The target is proteinase inhibitor I13 from Pentapetalae: MLRTYEYVGKSSWPELVGVAGDSAVATIEKENPSVDAAIIKPGDSYLTAIFCDRVLVFVDSNGIVESVPTVG

The starting design is a minibinder of 82 residues: SELSFEELLELFKIYAEKNKVKMTRREARRILRFLYNKGIVRTEEDAERLAEAIREANRGEAILFIKLDENGEITRFYIVRQ

Computed backbone of the complex, before any changes:
Amino acid sequence: MLRTYEYVGKSSWPELVGVAGDSAVATIEKENPSVDAAIIKPGDSYLTAIFCDRVLVFVDSNGIVESVPTVG
Amino acid sequence: SELSFEELLELFKIYAEKNKVKMTRREARRILRFLYNKGIVRTEEDAERLAEAIREANRGEAILFIKLDENGEITRFYIVRQ
């Protein structure tokens, strides 16, 4: 697990829970240009390794962010 | 036919989406660059099989091992089918 000082910029977006996933991605990438984000829907596969420039945005079946997006 | 790295990356992204394997742009590029440089992924078929193998691993049908260095760069990447 990477330590938080190895992340560049903002690393957590608790305020985005309940926001539409596309809007959350746009906000994340605007607020931290050093990361990019991907939306994870129920049943999607993703790599389980931790990356310091990735934010996975977990959404419910309606596309609404259901957990705090964090760098990792 | 010979594919450039960039052509292969676009195909990999397409096959990943088709297999419901979600990755960021940087993540996809990083993975493919490593496997391309090792000669493991060079054809469209290789890109398709990589996307399928990642899906299989995430579903518990194979084991995916990824090792990163302290800078977040990939140093090992392999999938073991069961």

The site combines target strand residues, including D36 to I40 and R54, with a loop offering polar S45, hydrophobic L47 and F51, and acidic D53. At the start, the binder meets it mainly through the loop around K22 and the beginning of helix 2, supported by helix 3 and strand 1. All structures here are computed, so read every effect on binding as a prediction rather than a measurement.

Problem: What happens when the binder changes from L to Q at position 64, in strand 1?

Solution: Predicted affinity increases. Leucine only grazes target L47, whereas glutamine forms a hydrogen bond with target T48. An amide probably makes better use of this polar neighbour than a hydrocarbon can. This candidate becomes the parent, the design on which further substitutions are made.

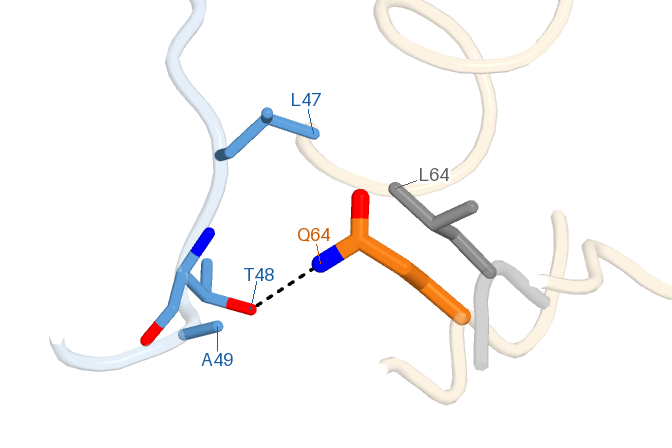
L to Q at position 64 is shown with target L47, T48 and A49, with the old side chain gray, the new one orange and target residues blue. Only one of the repeated predictions is pictured each time, with dashes for its possible hydrogen bonds; only those that persist from model to model count as bonds in the text.

Problem: How does I to V at position 31, in helix 2, fare?

Solution: The modelled interaction gets stronger. Isoleucine rests against target L47, which the shorter valine hardly reaches. Binder M23 now packs against L47, although binder K22 loses its hydrogen bond to the target I39 backbone and binder E70 leaves target R3. Trimming the side chain may let its neighbours settle around L47. V31 is carried forward.

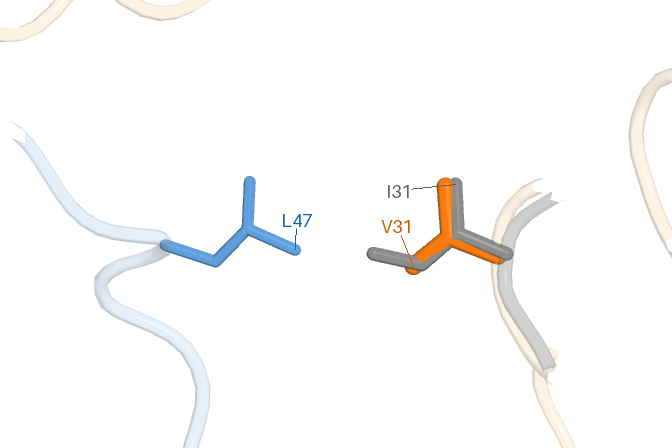
I to V at position 31 appears beside target L47.

Problem: What follows from K to G at position 20, in the loop before helix 2?

Solution: Predicted affinity is essentially unchanged. The hydrogen bond to target S45 joins the two backbones, so glycine can make it just as lysine does. Binder R55 loses its hydrogen bonds to target G43 and S45 at no evident net cost. The parent stays.

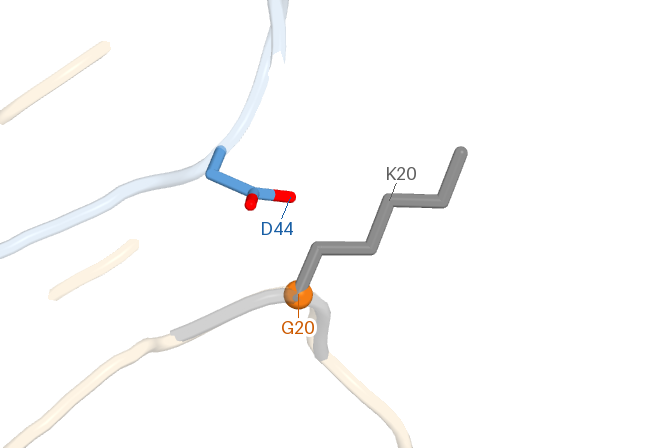
K to G at position 20 is drawn with target D44.

Problem: What about I to K at position 40, in a binder loop?

Solution: There is no appreciable predicted gain or loss. Neither residue makes a lasting contact with the target, which may be why exchanging a hydrophobic side chain for a charged one matters so little. The parent keeps isoleucine.

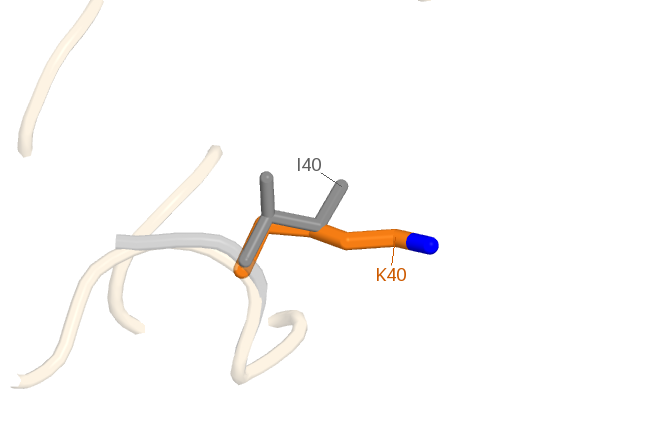
I to K at position 40 is shown, with no target residue near enough to draw.

Problem: What does I to P at loop position 74 do?

Solution: Predicted affinity decreases sharply. A faint contact with target F51 disappears, as does the hydrogen bond from binder Q64 to target T48. The F51 contact seems too light to explain so much; proline restricts the backbone and may disturb how the binder's strands sit. The candidate is dropped.

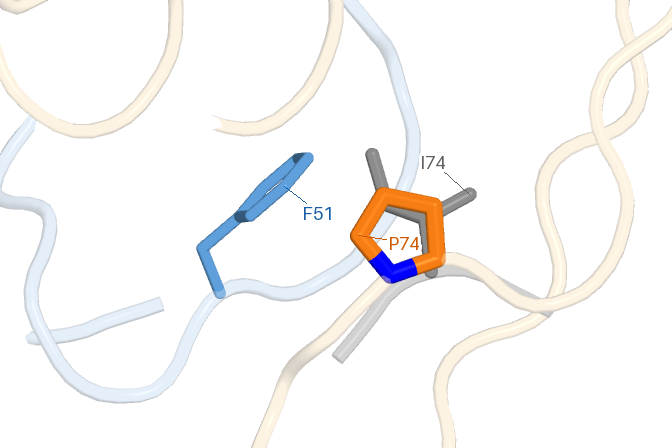
I to P at position 74 appears with target F51.

Problem: How does the interaction respond to E to R at position 10, in helix 1?

Solution: Its modelled strength holds about level. The charge reverses, but neither side chain steadily engages the target, so there is apparently no partner to gain or lose. The parent is unchanged.

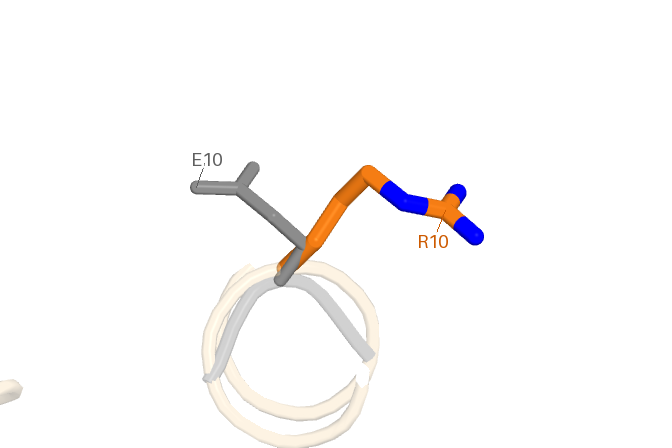
E to R at position 10 is shown, with no target residue within drawing range.

Problem: What would you expect from R to I at position 30, in helix 2?

Solution: This substitution is expected to reduce affinity. Arginine forms a salt bridge with target D53, while uncharged isoleucine finds no stable contact. Binder K22 regains its hydrogen bond to the target I39 backbone, but that seems too little to replace the charge pair. R30 stays.

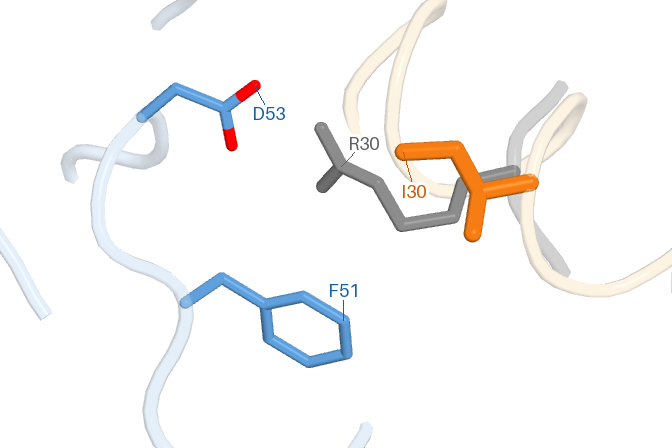
R to I at position 30 is drawn with target F51 and D53.

Problem: And from E to Q at position 27, in the same helix?

Solution: The result is a large predicted loss. Glutamate lies against target L47, F51 and R54 and forms a salt bridge with R54. Glutamine still touches F51 and R54 but loses the bridge and L47, and binder Q64 loses its contacts with L47 and the target T48 backbone. Since the two side chains are nearly the same size, the missing charge is the likely cause. E27 stays.

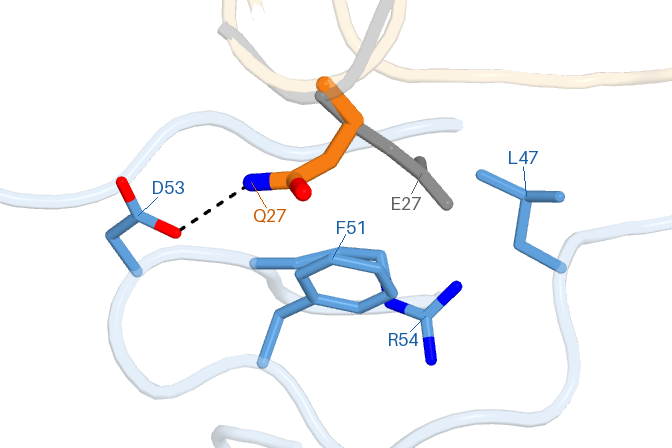
E to Q at position 27 appears among target L47, F51, D53 and R54.

Problem: What is the effect of N to E at position 58, in helix 3?

Solution: The modelled interaction gets weaker. Asparagine sits against target S45 and hydrogen-bonds to the Y46 backbone. Glutamate touches both residues without that bond, and binder Q64 loses its hold on target L47 and T48. A longer, charged side chain that cannot donate a hydrogen bond may fit this loop poorly. The parent keeps N58.

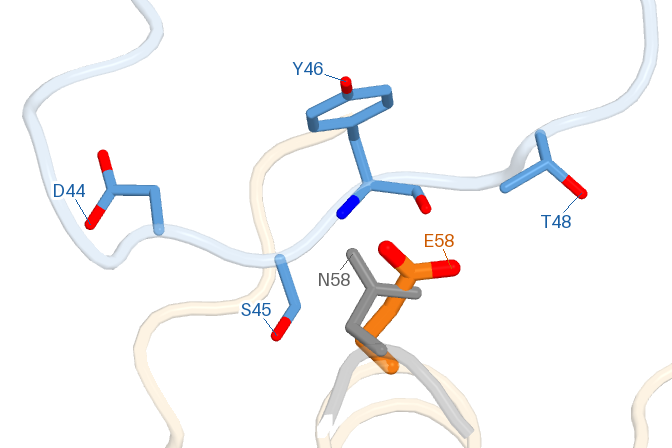
N to E at position 58 is shown with target D44, S45, Y46 and T48.

Problem: Where does D to P at loop position 69 lead?

Solution: It leads to a steep decrease in predicted affinity. Neither residue holds a contact with the target, yet binder Q64 loses its packing against target L47 and its hydrogen bonds to T48, while binder K22 recovers its bond to target I39. The effect is probably indirect, with proline reshaping the loop that follows strand 1. The candidate is set aside.

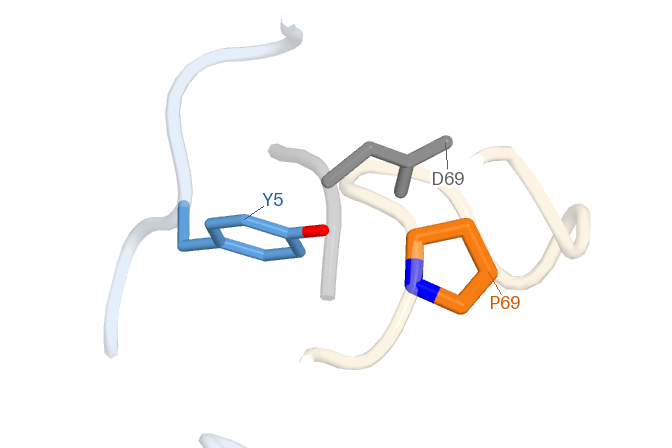
D to P at position 69 is drawn with target Y5, the old binder laid onto the new pose.

Problem: What happens with K to G at position 20, F to H at position 65 in strand 1, and Y to E at position 78 in strand 2, all together?

Solution: The combination is expected to enhance affinity. G20 keeps the backbone bond to target S45, and positions 65 and 78 have no consistent target contact before or after. Binder Q64 gains a hydrogen bond to the target Y46 backbone, while binder R55 again lets go of target G43 and S45. G20 alone is neutral, which suggests a role for the strand substitutions, but neither can be credited individually. All three enter the parent.

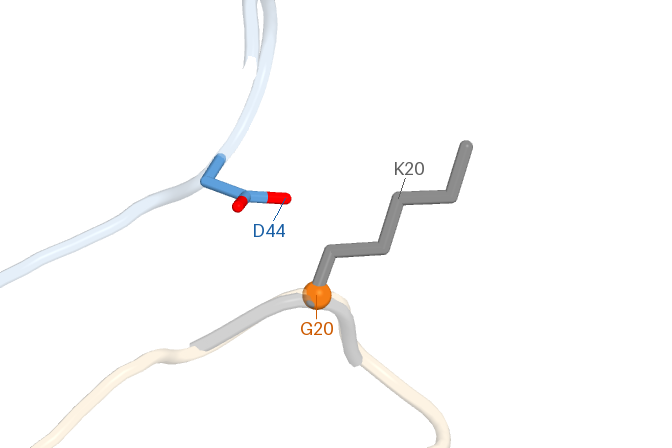
K to G at position 20 appears beside target D44.

Problem: How does a candidate fare with V to L at loop position 21, V to M at position 31 in helix 2, and D to Y at loop position 69?

Solution: The modelled interaction gets much weaker. L21 presses against target S45 and Y46, where valine only brushes S45. M31 still barely reaches target L47, and Y69 loses aspartate's slight contact, in this parent, with target L2. The binder shifts: its T24 gains contact with target R54, but its K22 loses the salt bridge to target D44, and its R26 and E27 stop packing against target V35 and R54, respectively. Added bulk may displace it, though no single substitution can be blamed. None is kept.

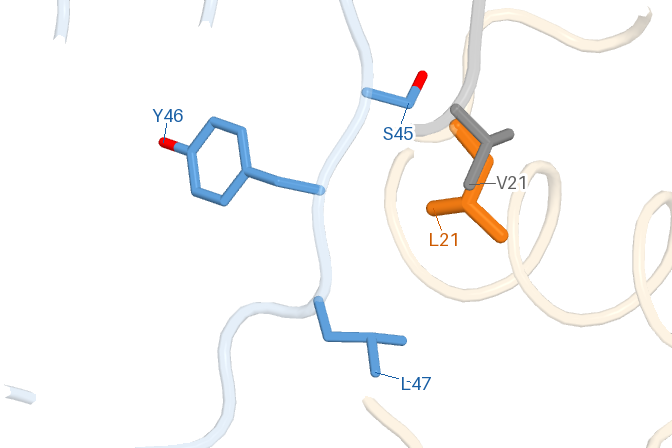
V to L at position 21 is shown with target S45, Y46 and L47.

Problem: What comes of G to F at loop position 72?

Solution: Predicted affinity decreases. Glycine only skims target L2, while phenylalanine lies against target Y5, E6 and C52. The added contacts do not explain the loss; perhaps the loop needs backbone angles that glycine adopts more easily. G72 stays.

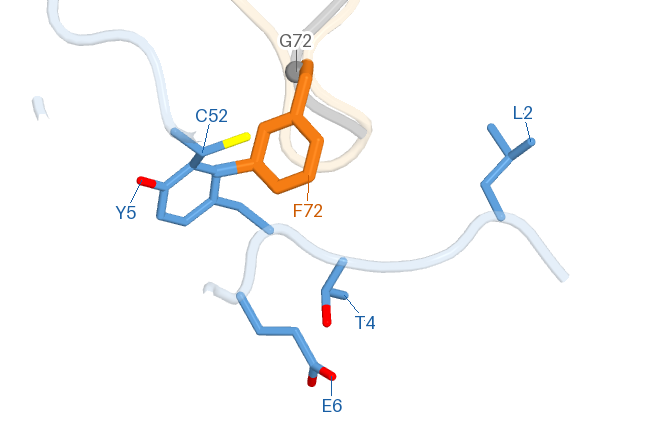
G to F at position 72 is drawn with target L2, T4, Y5, E6 and C52.

Problem: What about E to Y at position 70, in the same loop?

Solution: This is a predicted loss. Glutamate lightly touches target L2, T4 and Y5, whereas tyrosine settles on L2 alone. A flexible polar side chain may suit this end of the target better than a ring, though the contacts offer little explanation. The parent retains E70.

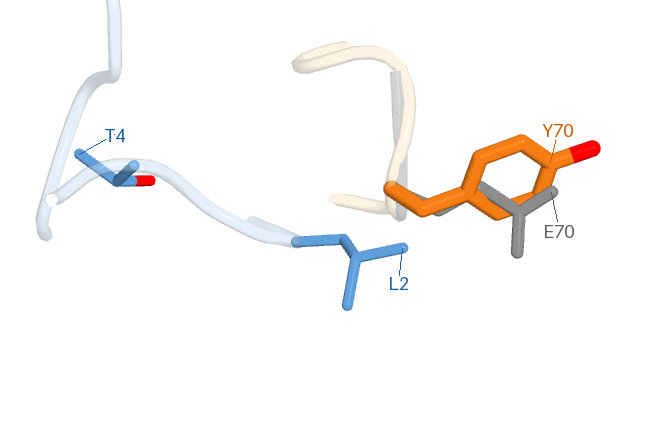
E to Y at position 70 appears with target L2 and T4.

Problem: What does A to M at position 28, in helix 2, do?

Solution: It brings a predicted gain. Neither residue has a persistent target contact, but binder T24 now packs against target R54. The larger hydrophobic side chain may adjust packing within the binder and so position the neighbouring loop. M28 joins the parent.

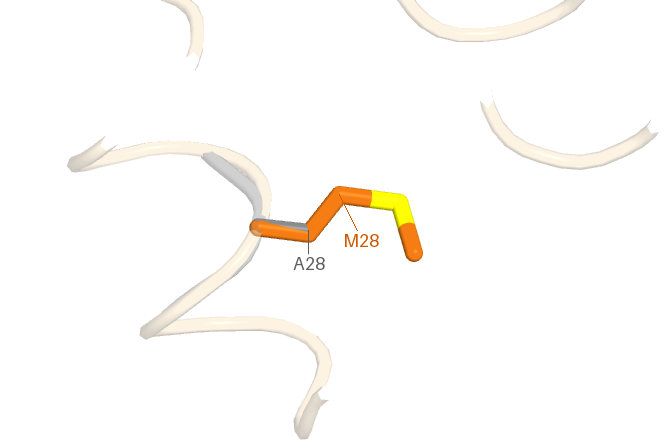
A to M at position 28 is shown, with no target residue close enough to appear.

Problem: What follows from I to N at position 54, in the binder's helix 3?

Solution: The substitution is expected to reduce affinity greatly. Isoleucine's packing against target L47 gives way to a backbone hydrogen bond with target S45, and binder N58 gains a bond to the target G43 backbone. Meanwhile, binder E27 leaves L47 and binder Q64 loses its bond to target Y46. New polar contacts apparently cannot make up for uncovering a hydrophobic leucine. I54 stays.

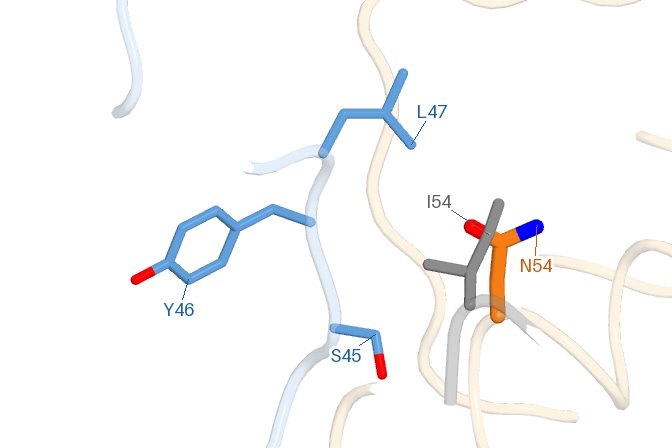
I to N at position 54 is drawn with target S45, Y46 and L47.

The best design overall carries G20, M28, V31, Q64, H65 and E78. Its predicted affinity is far higher than the starting design's, and its interface is modelled with confidence.

Its sequence is: SELSFEELLELFKIYAEKNGVKMTRREMRRVLRFLYNKGIVRTEEDAERLAEAIREANRGEAIQHIKLDENGEITRFEIVRQ

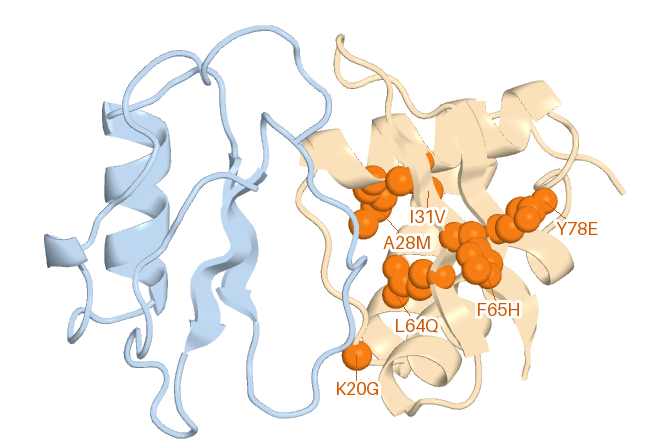
The whole final complex shows the target in pale blue and the binder in pale orange, with side chains that differ from the start as orange spheres.

What, then, does this target want? The predictions favor hydrophobic cover for target L47, supplied by binder M23, I54, I66 and F77, with binder L68 against target F51. Beside that patch they favor matched charges: an acid at binder position 27 for target R54, and a base at position 30 for target D53. Neutral amides at binder positions 58 and 64 suit the target loop from S45 to T48, while binder G20, K22 and T24 to R26 add hydrogen bonds, many through backbone atoms, around target S45 and D36.

Behind the interface, the predictions favor valine at binder position 31 and methionine at 28. They argue against removing either charge pair, placing asparagine at 54 or glutamate at 58, and giving the binder loop proline at 69 or 74 or aromatic rings at 70 or 72.